A cysteine in a loop, flanked by a lysine and a leucine, marks the binding site on this target, a Bacteroidota protein containing the N-terminal domain of the thiol:disulfide interchange protein DsbD. The binder is a nanobody, numbered sequentially rather than by an antibody scheme. Every structure and effect described here is computed, not measured.

Target sequence: MALNAQLINPVSWTFSAKKLGTNTYEIHMTATIQDGWHLYSQNQPEDAIAIPTTFTINPNPLIKLNGKVKEKGKLEKFIDKTLDLSANQYSDKVEFMQVVNLKGKAKTNFSGSVEYQTCDNKKCLPPKTVNFNVALN

Starting nanobody: QVQLQESGGGLVQAGGSLRLSCAASGNTYSFYYMGWYRQAPGKEREFVAAINWRGKTNYADSVKGRFTISRDNAKNTVYLQMNSLKPEDTAVYYCASLLGSYWGQGTQVTVSS

This is the structural model for those sequences.
């Protein structure tokens, strides 16, 4: 009970891998977002000042990244014409997905971090970094 | 509770400079995104400049190259350095918290020809 009174953390992350083929995995990095809060897309309008969600993937010689981290969710294009603000954001849930190819048969891990900021309509929490380490094979 | 207080306005000749300050107090979680707006008599309030807490900026086309927004996070203060002022810059200048829609009282800038 005391721990809940000390924490404001409106985003819960899960990290998993889905095998797509013999040497191919799809990594799922899923944010579940509390009502009233939002998380920013990796891709922001050019003149936006919103801090984009950023993935940093640790180098691993056994893994080749296939393409960029993709987003799956209901994209919200926030615009406030009075304040001349725009941002790309998500509520409720968003999945970030990275396809990877293994360069061999050894067991290995896909690891890295995500930096994100969550805001409601009045305030933002400090940006946070969450580490992930997903086993492959 | 958020309070924003502008200062530094005044009368200046065209071509001159002024530096506006915006002292912010209260919930600092409302200060990640800050901006300056202005309103001339008979006109709607318009965007001037915005800054996030990491220093990324955006400017209205009419002030690019002449105005610089900056911030001092230790003092919770946002600045607007206004150079090469023109009579059309005459307005009340407002500091704003962009997410909470908090506004200061405004400071008058008058640029004479």

## Variant 1: G100Y

Gly100 in CDR3 only grazes target Asn121 and Lys122. With G100Y, the binder is predicted to bind far less avidly than the starting design. No reliable pose emerges, perhaps because the ring lacks room.

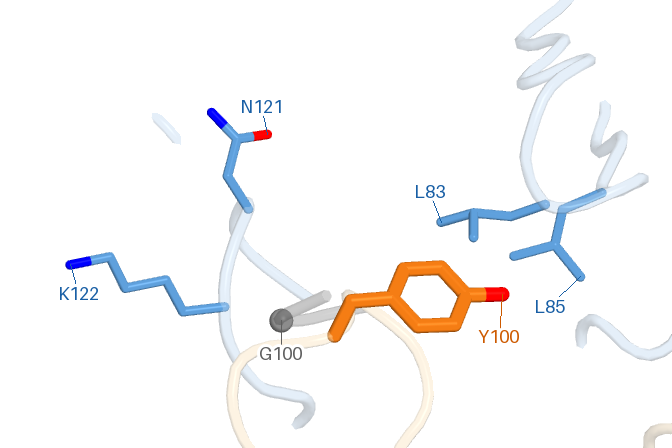
G100Y near target Asn121 and Lys122, with the old residue gray, the new one orange and target residues blue. Each close-up shows one of several predicted models, with close polar atoms joined by dashes; the text goes by what most predictions agree on, which may be fewer bonds.

## Variant 2: Y33I

Tyr33 in CDR1 rests against target Ile49, Ala50 and Cys124, and hydrogen-bonds to the target's Gln117 and Ile51 backbone. The Y33I variant is expected to bind far less tightly than the starting design, which remains the current lead. Its placement is uncertain, plausibly because isoleucine lacks tyrosine's reach and hydroxyl.

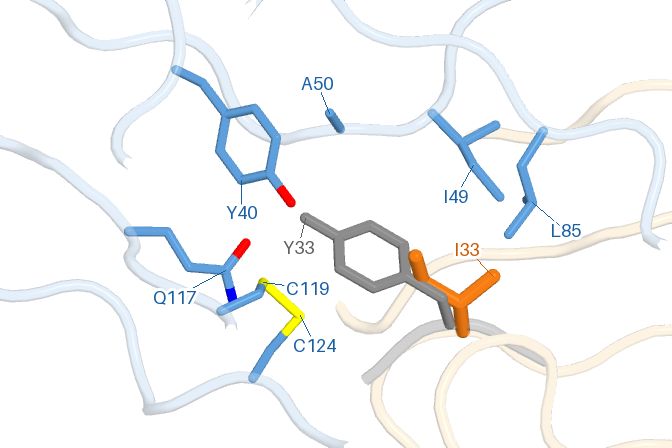
Y33I with target Ile49, Gln117 and Cys124.

## Variant 3: Y29D and N58K

Tyr29 in CDR1 lies along target residues Lys123 to Pro126, while Asn58 in CDR2 hydrogen-bonds to the backbone of target Asp47. Together, Y29D and N58K improve predicted affinity, and this variant becomes the current lead.

Asp29 gives up most of the packing but keeps a backbone hydrogen bond with target Cys124. Lys58 reaches target Asp84, forming a salt bridge and a hydrogen bond to its backbone. Charge pairing may explain the gain, although this variant cannot separate the two mutations.

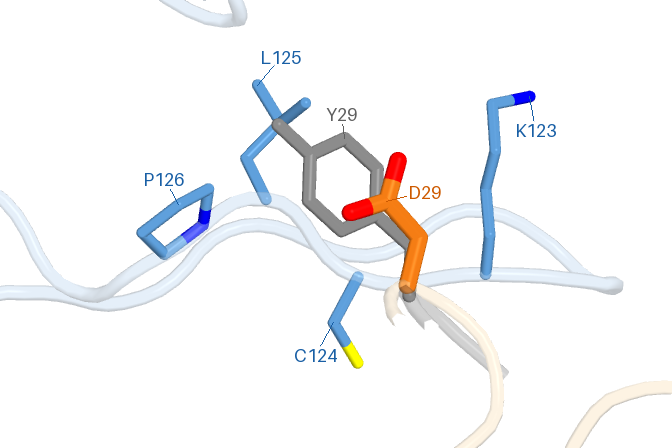
Y29D beside target Lys123, Cys124, Leu125 and Pro126.

## Variant 4: Y33W

Binder Tyr33 combines packing with hydrogen bonds to target Ile51 and Gln117. If Y33W is made, the binder is predicted to bind worse. Tryptophan contacts target Tyr40, Ile49 and Ala50 but makes neither bond, suggesting that aromatic bulk is not enough.

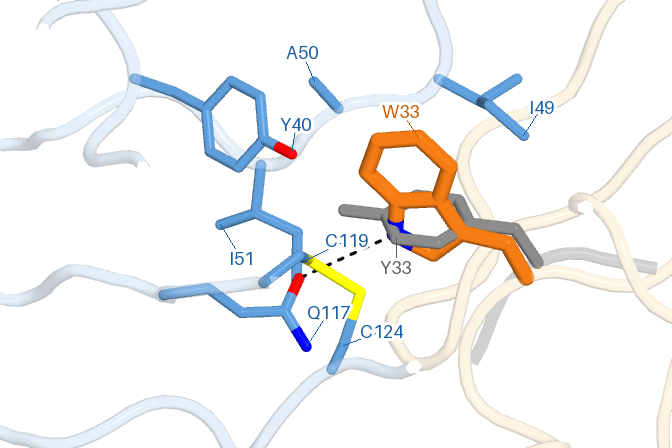
Y33W among target Tyr40, Ile49, Ala50 and Gln117.

## Variant 5: N52P

Asn52 in CDR2 touches target Ile49 and hydrogen-bonds to its backbone. With N52P, modelled binding is far weaker. No dependable complex is found; proline cannot donate a hydrogen bond and may also distort the loop.

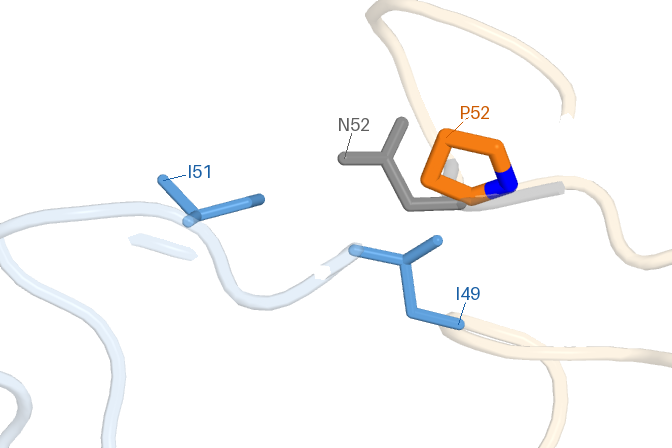
N52P near target Ile49 and Ile51.

## Variant 6: I51F and T57R

The binder's Ile51 and Thr57, both in CDR2, merely brush target Ile49. The variant carrying I51F and T57R is expected to bind far less tightly than the current lead.

Neither new residue holds a steady contact. Although CDR3 gains contacts, binder Asp29 loses its bond to target Cys124, and binder Lys56 stops packing against target Ile49. One or both larger side chains may shift the binder's seating.

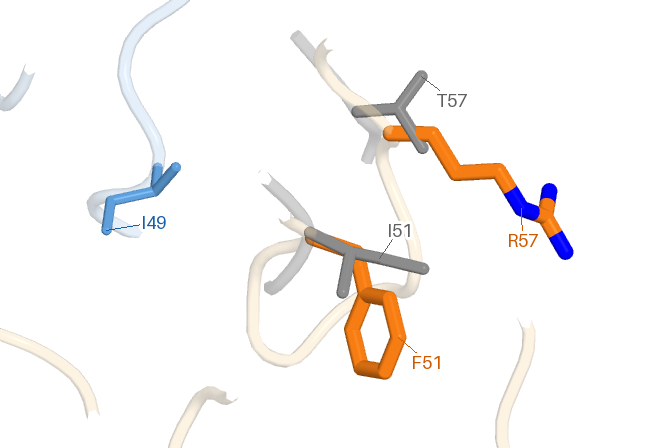
I51F and T57R with target Ile49.

## Variant 7: Y33I

Y33I now appears alongside Asp29 and Lys58, again removing the tyrosine that spans target Ile49, Gln117 and Cys124. The mutation weakens predicted affinity. Isoleucine reaches only target Ile49, and binder Asp29 and Tyr32 lose their interactions with target Cys124. Tyr33 may therefore help position the rest of CDR1.

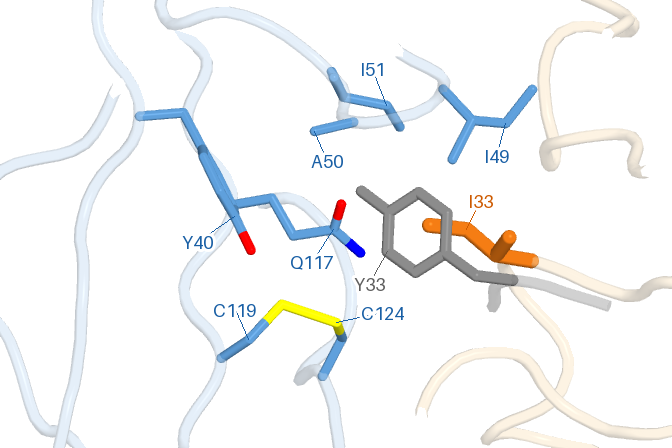
Y33I among target Ile49, Ile51, Gln117 and Cys124.

## Variant 8: N52D

N52D puts a carboxylate in place of the binder amide that bonds to the backbone of target Ile49. If this mutation is made, binding is expected to be far worse. The packing survives, but the hydrogen bond disappears, as do some CDR1 contacts with target Cys124. The target backbone probably needs a donor, which neither aspartate nor proline offers.

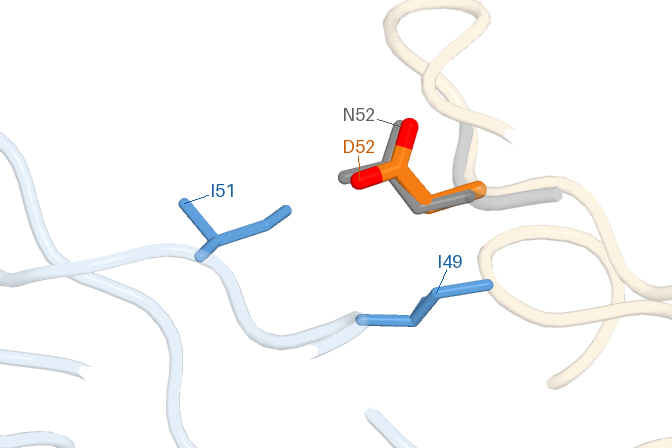
N52D beside target Ile49 and Ile51.

## Variant 9: Y33L and G100V

In the current lead, Tyr33 bonds to target Ile51 and Gln117, and Gly100 shares a backbone hydrogen bond with target Asn121. With Y33L and G100V, the binder is predicted to bind far less avidly. All these bonds vanish: Leu33 touches only target Ile49, while Val100 leans on target Lys122 and Lys123. Either mutation could be responsible.

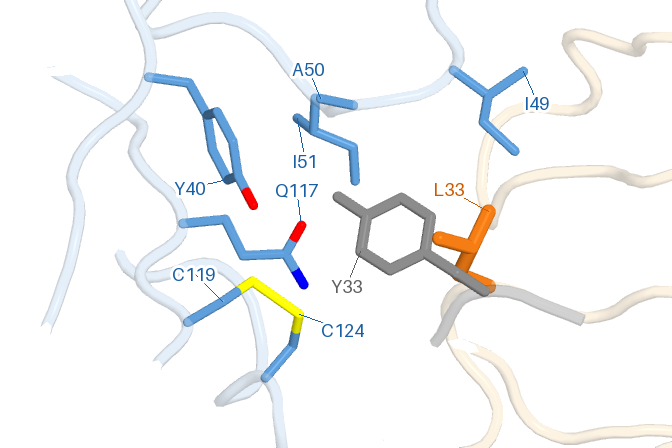
Y33L with target Ile49, Ile51 and Gln117.

## Variant 10: I51L

Binder Ile51 makes only glancing contact with target Ile49. The I51L variant is expected to bind about as tightly as the current lead and is not carried forward. Leucine is equally peripheral, which may explain the tolerance, although binder Leu99 loses its packing against target Lys122 and Lys123.

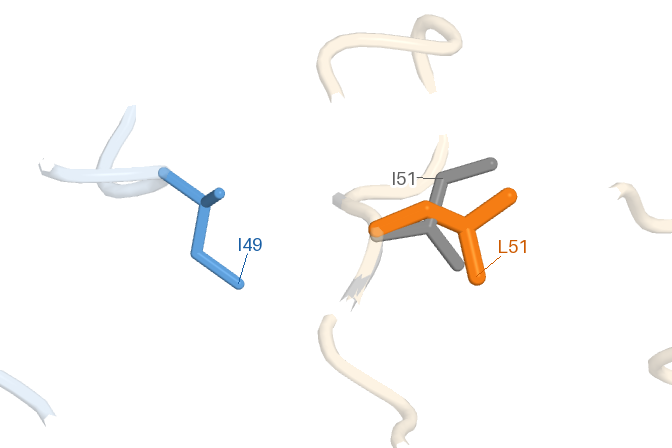
Binder mutation I51L near target Ile49.

## Variant 11: L99I

Leu99 in CDR3 nestles against target Cys119, Lys122, Lys123 and Cys124. L99I improves computed affinity and joins the current lead. Isoleucine keeps these partners except Cys119, so the contacts do not explain the gain. Its branching near the backbone might steady the loop.

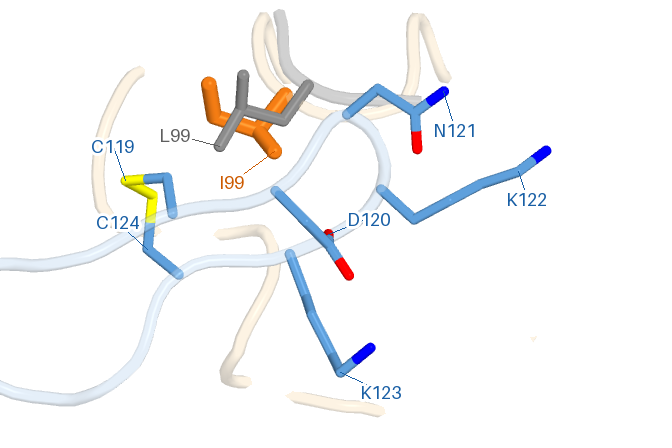
L99I against the target segment from Cys119 to Cys124.

## Variant 12: W53I

Trp53 in CDR2 initially lay against target Pro127, but in the current lead it only skims target Ile51. If W53I is made, the binder is predicted to bind better, so the mutation is kept. Isoleucine makes the same faint contact, leaving the cause unclear; the large ring may have been awkward to accommodate.

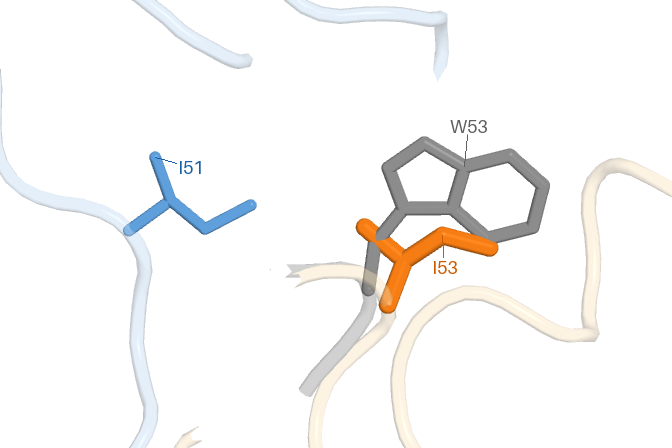
W53I near target Ile51.

## Variant 13: Y33H

Binder Tyr33 now sits against target Ile49, Ala50, Ile51 and Cys124, with its hydrogen bonds intact. With Y33H, modelled binding is far weaker. Histidine retains only the contact with target Ile49. Although aromatic and polar, it is probably too short to reach tyrosine's bonding partners.

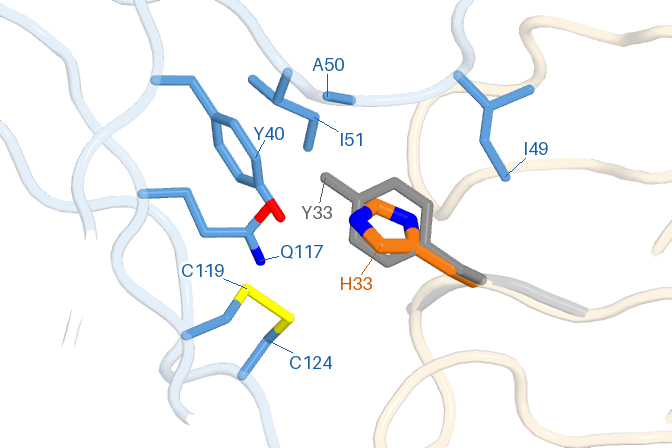
Y33H among target Ile49, Ile51, Gln117 and Cys124.

## Variant 14: K58V

Lys58 of the current lead forms salt bridges with target Asp47 and Asp84. Taken alone, K58V is expected to loosen binding. Valine touches target Asp47 and Ile49 but loses the bridges and the bond to the Asp84 backbone, supporting a role for positive charge here.

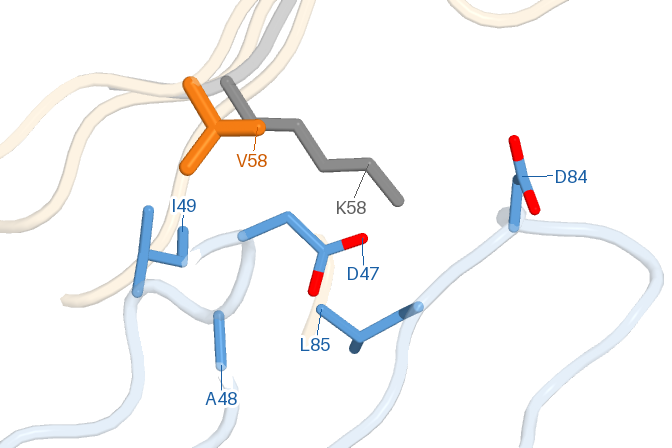
K58V with target Asp47, Ile49 and Asp84.

## Variant 15: Y32R

Tyr32 in CDR1 covers target Cys124, Leu125 and Pro126. Y32R greatly weakens predicted affinity. Of these partners, arginine loses only Leu125, a small change for so large an effect. Its charge may suit this nonpolar stretch poorly.

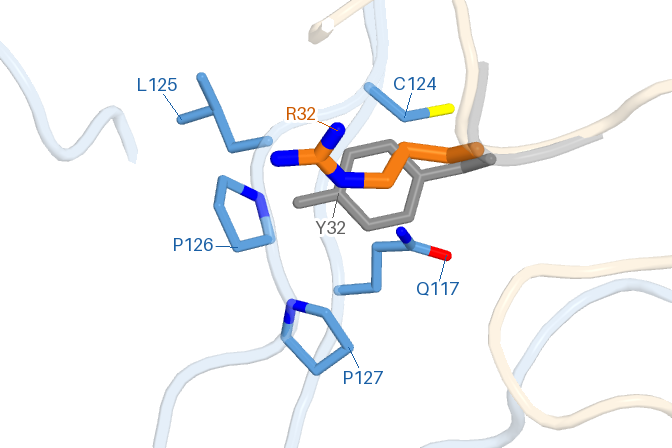
Y32R beside target Cys124, Leu125 and Pro126.

## Variant 16: D29Y

Binder Asp29 holds target Cys124 through a backbone hydrogen bond alone. If D29Y restores the original tyrosine, the binder is predicted to bind about equally well, and Asp29 stays.

The ring regains contact with target Lys123, Leu125 and Pro126 without evident benefit, while the backbone bond persists. This suggests that N58K supplied the gain in variant 3, though the background has since changed.

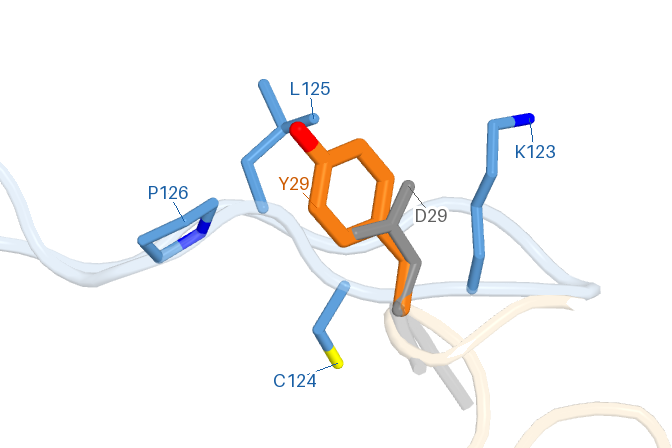
D29Y along target Lys123, Cys124, Leu125 and Pro126.

## Variant 17: A50G and G100S

Binder Ala50 in CDR2 scarcely meets target Ile49, while the backbone of binder Gly100 bonds to target Asn121. With A50G and G100S, the binder is expected to bind less avidly. Gly50 remains marginal, Ser100 loses the bond, and binder Ser30 loses its own to target Lys122. The serine may displace CDR3, but its effect is not isolated.

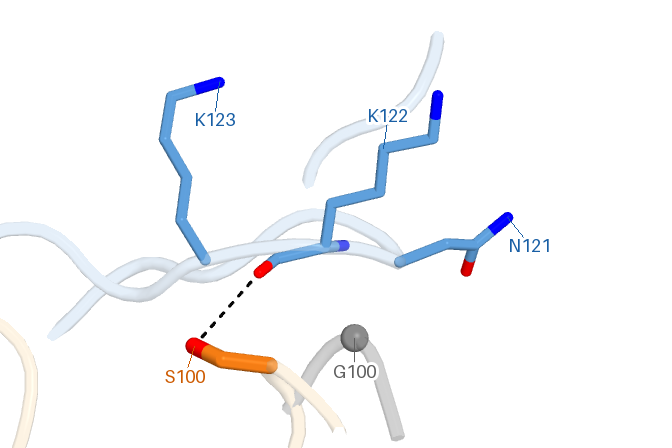
G100S near target Asn121, Lys122 and Lys123.

## The final design and the target's preferences

The best design carries Y29D, W53I, N58K and L99I. Its interface is modelled with confidence, and it is predicted to bind far better than the starting nanobody.

Final sequence: QVQLQESGGGLVQAGGSLRLSCAASGNTDSFYYMGWYRQAPGKEREFVAAINIRGKTKYADSVKGRFTISRDNAKNTVYLQMNSLKPEDTAVYYCASLIGSYWGQGTQVTVSS

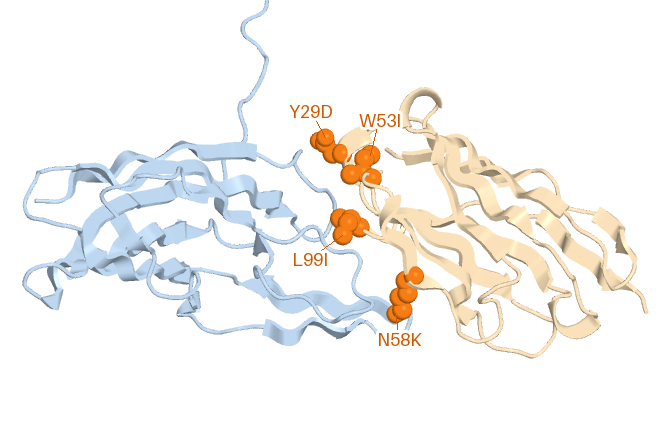
The final complex, with the target pale blue, the binder pale orange and side chains that differ from the start as orange spheres.

The predictions favor a binder that hydrogen-bonds to the target's loop backbones while covering the nonpolar surfaces around target Ile49 and Cys124. On the binder, this means tyrosine at 33 for reach and bonding, a donor such as asparagine at 52, tyrosine over arginine at 32, and lysine at 58 facing target Asp47 and Asp84. Isoleucine is preferred at 53 and 99, for less obvious reasons. Position 29 accepts aspartate or tyrosine, and 51 accepts isoleucine or leucine.

Other contacts appear in both the starting and final designs but are untested. Binder Arg54 pairs with target Glu115, and binder Tyr37, Phe47, Leu98 and Trp103 line target residues Leu83 to Leu85.

The predictions disfavor every tested replacement of binder Tyr33, proline or aspartate at 52, valine at 58, and the bulky combination of I51F and T57R. They also favor keeping Gly100: every variant with a side chain there fares worse, although only tyrosine is tested alone.